# Fitting a minibinder to the helix and loops of a UPF0102 protein

A loop glutamate, met by basic binder side chains, was the most distinctive residue of this site on UPF0102 protein FJW68_04660 from an Actinomycetota bacterium. Beside it ran a target helix bearing both polar and hydrophobic groups.

Target sequence: MIPKKILGKYGEKHACKFLLGNGYKIIENNYRCRYGEIDIIAFKDNIFYFIEVKTRQSKEFGEPEESIDLPKLKKICLAAQHYISCKNLLECDYRFDAISVIVCNNKPAFKHINNIIQ

Starting 91-residue minibinder: MSKKEKKYKELKKALKELRKALKEVIKKEKNKSLKKFLKEAYEGLKEPDKKLREKAKKLKKVIRKNKTIPKESRQELFQRILSIVMAMVSN

Structure prediction before any mutation:
Amino acid sequence: MIPKKILGKYGEKHACKFLLGNGYKIIENNYRCRYGEIDIIAFKDNIFYFIEVKTRQSKEFGEPEESIDLPKLKKICLAAQHYISCKNLLECDYRFDAISVIVCNNKPAFKHINNIIQ
Amino acid sequence: MSKKEKKYKELKKALKELRKALKEVIKKEKNKSLKKFLKEAYEGLKEPDKKLREKAKKLKKVIRKNKTIPKESRQELFQRILSIVMAMVSN
């Protein structure tokens, strides 16, 4: 079992590599403000993406798809709102996505979940 | 107060602020076609409804395309639209 702290850092690193390989520009990592935090802020095709990264070690059995609970979503939204205002990006388009990183035999697999804000 | 009532109250407040900002832009707008659209948006945003996200998205696009609206006014409108979008996520 990989320690949670190391697994999280691994997941974020590989989520960034995944995004870069898919044509995203990484704007900022680990944005923190009074209201919350955002794991990755990325940009592609004139859209800013606020991305939550979730990293799991694979289990021999399947496990249910993990969703982001509403309190966490609210914190991500508040942090994004703060970022947008501070960077004068109000005119831009935004998306809120998640990347699930599943580690099996030291290899990452990715699930990109679009539009986690309903 | 229930979570549903709290969300509704937040959304009503955000709508009131957007309508206030729209009213100021409408008052100064000289283009008849744009003014008509803005007045219709103003009336359509009086209460929360199931088309609110669609209405907010459409309004943002129209504001973005109409650079004759002063930048400060556009930025205020964009801020109020963002607040509505965020209020729709509230728990």
């Amino acid at each position: 079992m990989i320690p949670k702290k190391i697994l999280g850092k691994y997941g974020e690193k590989h989520a960034c590599k995944f995004l870069l390989g898919n044509g995203y520009k990484i704007i900022e990592n680990n944005y923190r403000c009074r209201y919350g935090e955002i794991d990755i802020i990325a940009f592609k095709d004139n859209i800013f993406y606020f991305i939550e990264v979730k990293t799991r070690q694979s289990k021999e059995f399947g496990e249910p798809e993990e969703s982001i609970d509403l309190p966490k979503l609210k914190k991500i939204c508040l942090a994004a709102q703060h970022y947008i205002s501070c960077k004068n990006l109000l005119e831009c388009d935004y998306r809120f996505d998640a990347i699930s990183v599943i580690v099996c035999n030291n290899k990452p697999a990715f699930k990109h979940i679009n539009n986690i804000i309903q | 107060m229930s979570k549903k009532e709290k969300k509704y109250k937040e959304l009503k407040k955000a709508l009131k602020e957007l309508r206030k900002a729209l009213k100021e832009v409408i008052k100064k707008e000289k283009n008849k076609s744009l003014k008509k659209f803005l007045k219709e948006a103003y009336e359509g945003l009086k209460e929360p409804d199931k088309k609110l996200r669609e209405k907010a998205k459409k309004l943002k696009k129209v504001i973005r395309k109409n650079k004759t609206i002063p930048k400060e006014s556009r930025q205020e409108l964009f801020q109020r639209i963002l607040s509505i979008v965020m209020a729709m996520v509230s728990n």

All structures and outcomes here were computed, not measured, and real binding may differ. Each variant carried replacements in the binder and was compared with the parent sequence, the best design up to that point.

## The acidic loop and its neighbouring helix

In Arg64→Glu + Ser90→Gln, the original arginine, on binder helix 3, had lain against target Glu91, hydrogen-bonded to its backbone and formed a salt bridge with target Asp93. Ser90 had grazed target Lys74. Predicted affinity was much lower. No reliable binding mode emerged, plausibly because the acidic loop repelled the new glutamate.

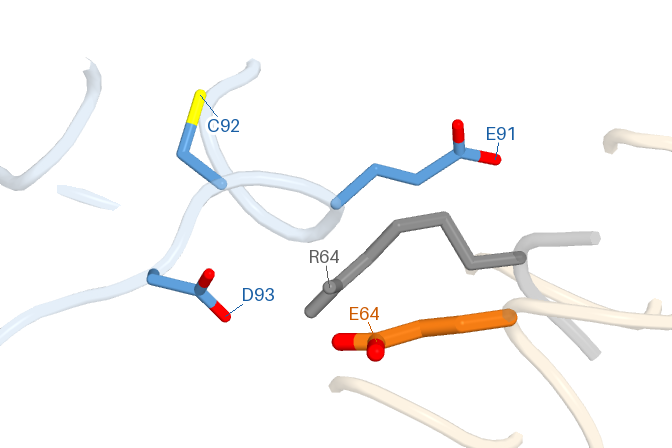
Arg64→Glu beside target Glu91, Cys92 and Asp93, with the old side chain gray, the new one orange and target residues blue. Only one of the repeated predictions is pictured each time, with dashes for its possible hydrogen bonds; only those that persist from model to model count as bonds in the text.

Lys60→Ile + Gln75→Lys + Gln79→Asp spanned binder helices 3 and 4. Lys60 had touched target Glu91 and hydrogen-bonded to the Cys92 backbone, Gln75 had skimmed that loop, and Gln79 had met target Ser85 and Leu90. The set was predicted to be strongly deleterious. The binder could not be placed confidently, perhaps partly because isoleucine's side chain cannot donate a hydrogen bond.

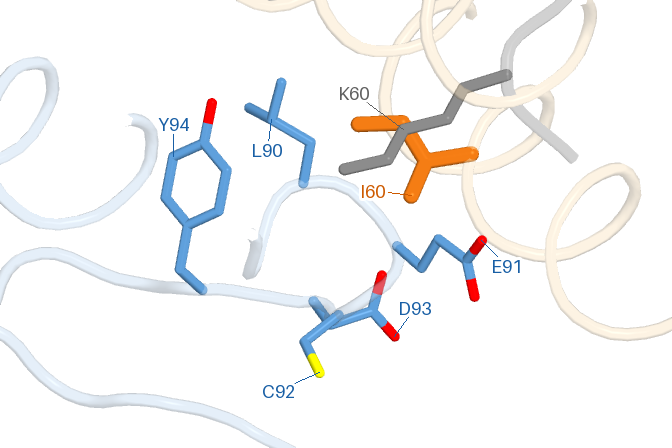
Lys60→Ile beside target residues Leu90 to Tyr94.

Gln79→Trp + Leu82→Lys altered the glutamine hydrogen-bonded to target Ser85 and a helix 4 leucine resting on target Gln81 and Ile84. The pair was expected to reduce affinity sharply. The complex became uncertain; burying a charge against isoleucine may have been costly.

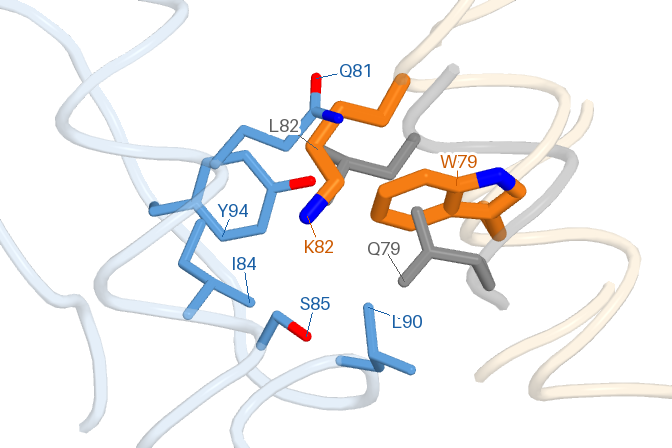
Gln79→Trp + Leu82→Lys near target Gln81, Ile84, Ser85 and Leu90.

Gln75→Lys + Gln79→Asn + Val89→Leu revisited both glutamines and changed a tail valine nestled against target Cys77 and Ile117. Predicted affinity was far lower. Without a dependable pose, the contacts offered no explanation.

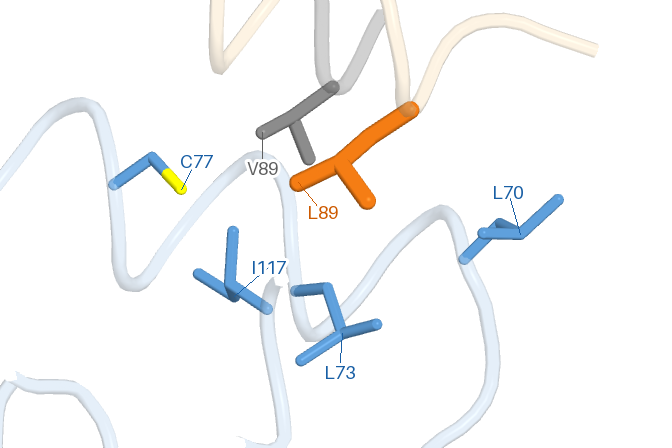
Val89→Leu among target Leu70, Leu73, Cys77 and Ile117.

Arg64→Tyr + Leu82→Val exchanged the partners of target Asp93 and Ile84, respectively. This was predicted to be highly deleterious. No clear docking remained, and either the lost charge or the shorter hydrophobic side chain could have contributed.

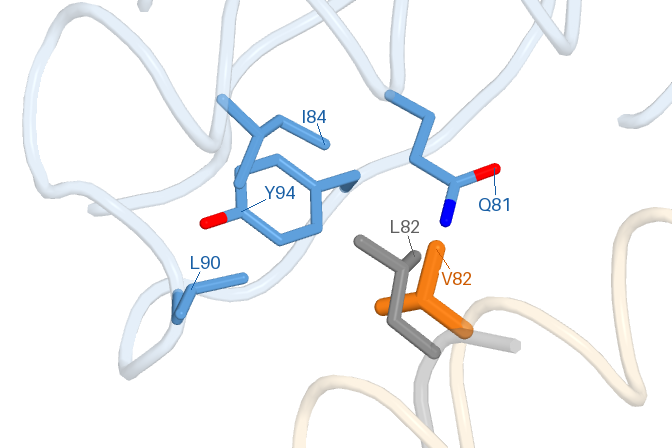
Leu82→Val facing target Gln81, Ile84, Leu90 and Tyr94.

Phe78→Tyr + Gln79→Lys + Ser83→Asn lay entirely in binder helix 4. Phe78 had covered target Leu90 and Glu91, Gln79 had engaged target Ser85 and Leu90, and Ser83 had scarcely reached target Gln81. Predicted affinity was higher, and this variant became the parent sequence. Tyr78 and Lys79 preserved the packing, although the Ser85 hydrogen bond disappeared. Asn83 hydrogen-bonded to target Gln81, and binder Arg53 settled against target Gln118. Asparagine's longer reach or lysine's charge near the acidic loop may have helped, but neither was tested alone.

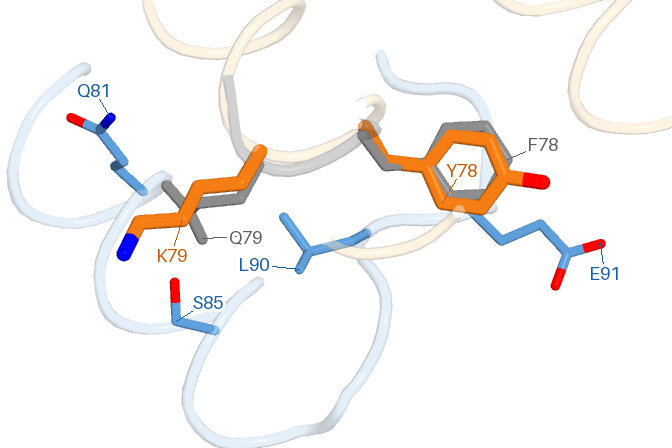
Phe78→Tyr + Gln79→Lys with target Gln81, Ser85, Leu90 and Glu91.

## Charge and packing around target Glu91 and Ile84

Arg64→Lys + Lys67→Asn + Asn91→Glu involved the salt-bridge partners of target Asp93 and Glu91, plus the binder's terminal residue, which had brushed target Leu70. The combination was expected to reduce affinity. Lys64 still held the Glu91 backbone and the terminus stayed peripheral, but both salt bridges vanished, suggesting that charge pairing mattered here.

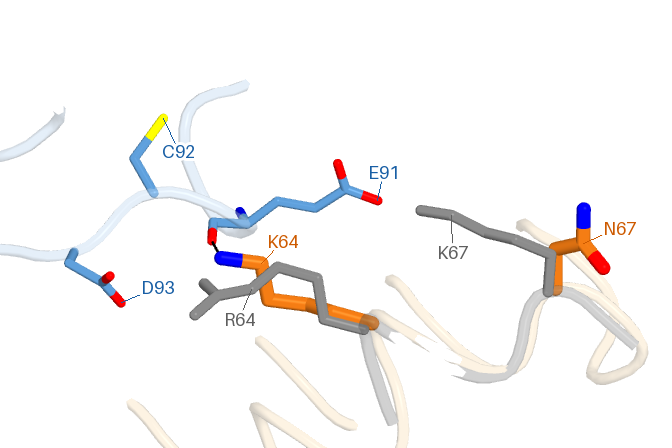
Arg64→Lys + Lys67→Asn opposite target Glu91, Cys92 and Asp93.

Next came Lys60→Gln + Lys79→Met + Leu82→His. In the parent sequence, Lys60 hydrogen-bonded to target Tyr94 and the backbones of Leu90 and Cys92. Lys79 leaned on target Leu90, and Leu82 on target Gln81, Ile84 and Tyr94. Predicted affinity was much lower, with no trustworthy arrangement of the chains. Removing positive charge while making a packing residue more polar probably disrupted the fit.

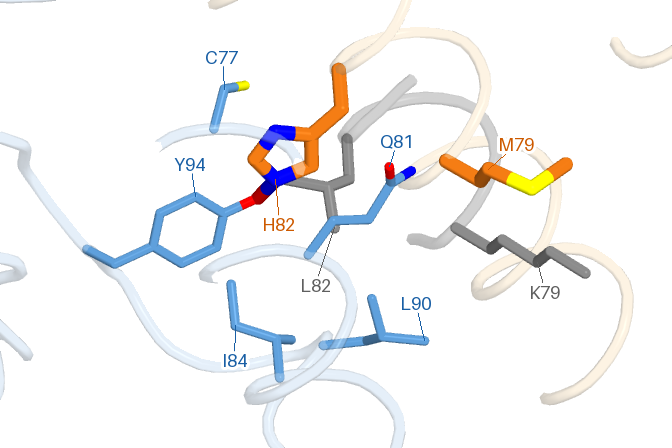
Leu82→His + Lys79→Met near target Gln81, Ile84, Leu90 and Tyr94.

Arg64→Asn + Lys67→Gly put small, neutral residues in place of those paired with target Asp93 and Glu91. It was predicted to be severely deleterious. The binder's position was unresolved, consistent with a need for positive charge here, though glycine may also have loosened the binder's loop.

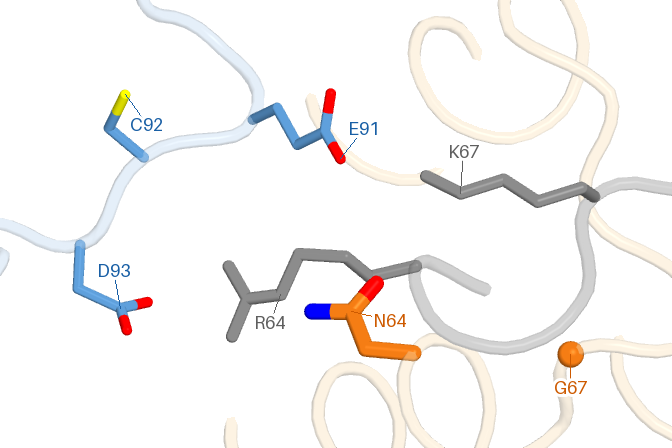
Arg64→Asn + Lys67→Gly, overlaid on the earlier design's pose, beside target Glu91, Cys92 and Asp93.

Arg53→Lys + Arg64→Lys + Tyr78→Phe changed the residues meeting target Gln118, Glu91 with Asp93, and Leu90 with Glu91, respectively. Predicted affinity was lower. Their contacts all persisted, this time including the Asp93 salt bridge, so they did not explain the decline.

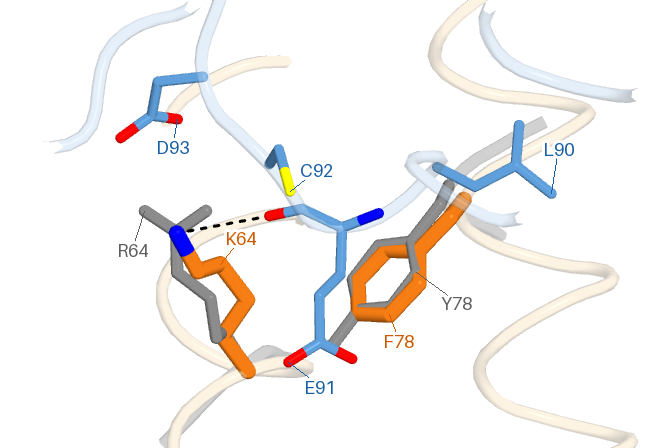
Arg64→Lys + Tyr78→Phe along target residues Leu90 to Asp93.

Leu82→His + Asn91→Glu replaced the leucine seated on target Gln81, Ile84 and Tyr94, and the terminus near target Leu70. The pair was expected to reduce affinity greatly. The binder shifted: His82 hydrogen-bonded to target Gln81 and traded Ile84 and Tyr94 for Leu90, while the terminus made a backbone hydrogen bond to target Lys74. Binder Lys67, Lys79 and Asn83 lost their interactions. A polar ring probably fitted the leucine's seat poorly.

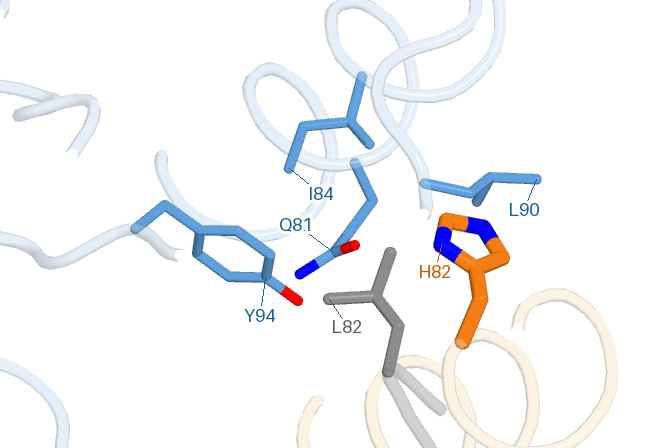
Leu82→His among target Gln81, Ile84, Leu90 and Tyr94.

## From target Lys74 across to the loop

In Lys50→Glu + Met86→Pro, the lysine, in a binder loop, had lacked any lasting target contact, while the methionine, late in helix 4, had lain on target Cys77, Gln81 and Phe96. The variant was predicted to be beneficial and became the parent sequence. Pro86 sat against target Lys74 and Leu78, binder Val85 took over target Cys77 and Phe96, and binder Val89 reached Lys74. Binder Arg53 lost its hold on target Gln118. Proline often disrupts helices, but near this helix's end its compact ring may have let neighbouring residues approach the target. A contribution from Glu50 could not be excluded.

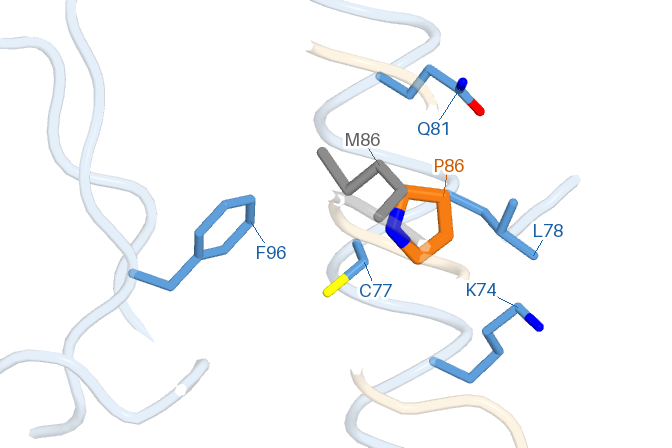
Met86→Pro with target Lys74, Cys77, Leu78, Gln81 and Phe96.

Lys57→Glu + Tyr78→Arg changed a helix 3 lysine with no stable partner and the ring covering target Leu90 and Glu91. Predicted affinity was far lower. No convincing complex formed, perhaps because flexible arginine could not reproduce the ring's packing.

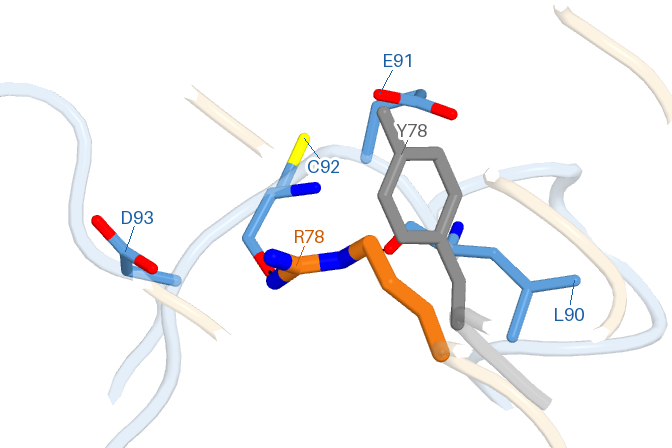
Tyr78→Arg beside target residues Leu90 to Asp93.

Arg53→Tyr + Lys60→Tyr + Asn83→Ser affected an arginine now only skimming the target, the lysine bonded to the target's loop backbone, and the asparagine bonded to target Gln81. The set was expected to reduce affinity steeply. Placement was uncertain, possibly reflecting the loss of those hydrogen bonds.

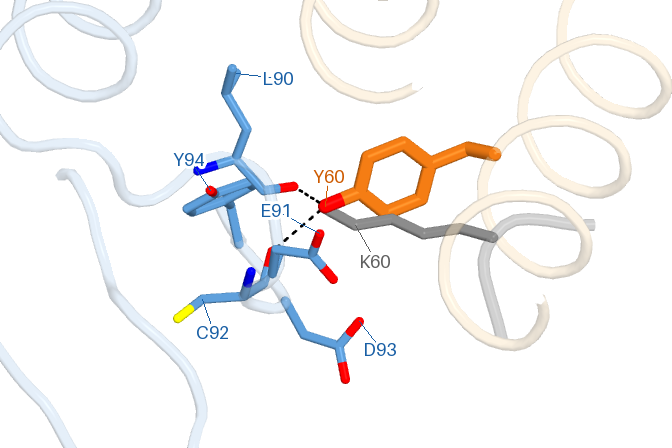
Lys60→Tyr facing target residues Leu90 to Tyr94.

Lys60→Trp + Val89→Ser changed the same lysine together with the valine touching target Leu73, Lys74 and Ile117. The predicted effect was strongly deleterious, and no credible pose remained. Tryptophan may have crowded the loop, while serine offered little hydrophobic surface.

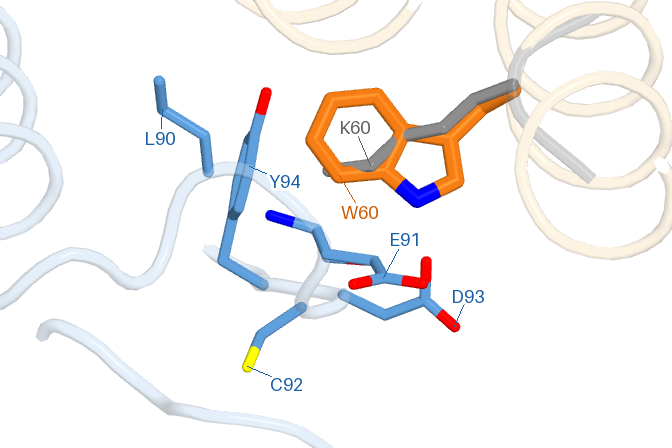
Lys60→Trp, superimposed on the earlier design's pose, near target residues Leu90 to Tyr94.

## The rim at target Gln118 and Leu70

In Ala14→Val + Arg53→Leu, the helix 1 alanine had made no persistent target contact, and the helix 3 arginine had only brushed target Tyr94, Ile117 and Gln118. The pair was expected to enhance affinity and was carried forward. Leu53 packed against target Gln118, perhaps more steadily than the long, charged arginine. Val14 gained no target partner, so any effect it had was probably indirect.

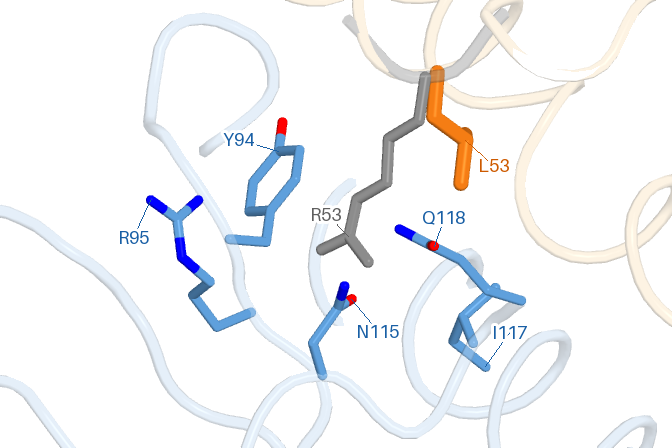
Arg53→Leu near target Tyr94, Arg95, Asn115, Ile117 and Gln118.

Ala87→Gln + Ser90→Trp enlarged residues that had lightly touched target Lys74 and Leu70, respectively. Predicted affinity was lower. Neither side chain made firmer contact, and binder Pro86 gained packing with target Cys77 but lost a backbone hydrogen bond to Lys74. The added bulk may have nudged the helix end out of position.

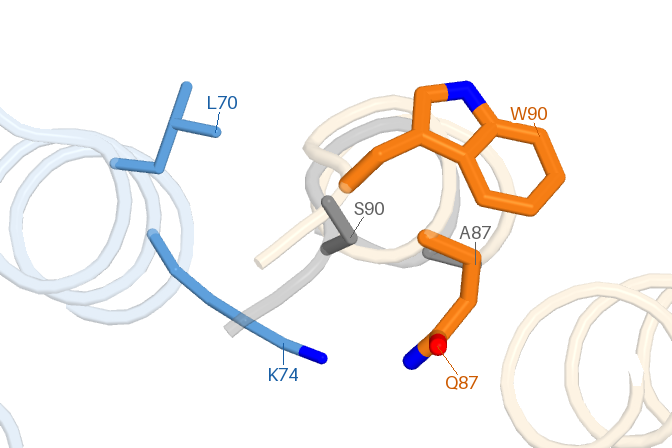
Ala87→Gln + Ser90→Trp beside target Leu70 and Lys74.

## The whole interface

The best design combined Ala14→Val + Lys50→Glu + Arg53→Leu + Phe78→Tyr + Gln79→Lys + Ser83→Asn + Met86→Pro. Its interface was modelled confidently, and its predicted affinity was far higher than at the start.

Final sequence: MSKKEKKYKELKKVLKELRKALKEVIKKEKNKSLKKFLKEAYEGLKEPDEKLLEKAKKLKKVIRKNKTIPKESRQELYKRILNIVPAMVSN

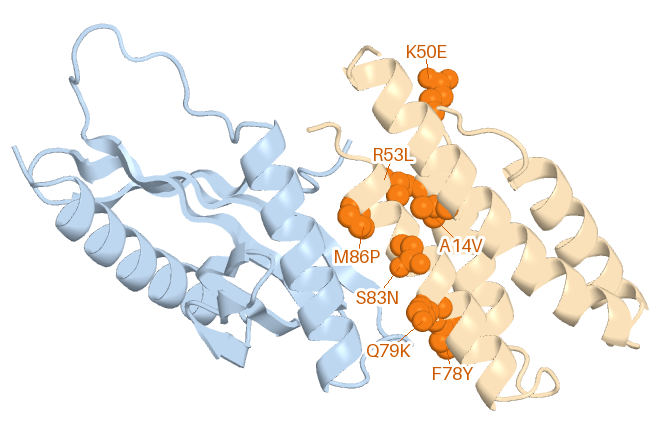
The final complex, with the target pale blue, the binder pale orange and side chains differing from the start as orange spheres.

The predictions favored basic binder residues at the target's acidic loop: Lys60 for its backbone, Arg64 for Glu91 and Asp93, and Lys67 for Glu91. Alongside, they favored an aromatic ring at binder position 78 and lysine at 79 over target Leu90, leucine at 82 against target Ile84 and Tyr94, and asparagine at 83 for target Gln81.

Farther along, the binder's compact, nonpolar Val85, Pro86 and Val89 covered the target helix and nearby Phe96 and Ile117. Binder Leu53 met target Gln118, and binder Glu10 formed a salt bridge with target Lys74.

Because replacements always came in groups, these preferences remained inferences. Taken together, the predictions argued against removing positive charge from binder positions 60, 64 and 67, placing a polar or shorter side chain at 82, giving up the ring at 78, or adding bulk at 87 and 90.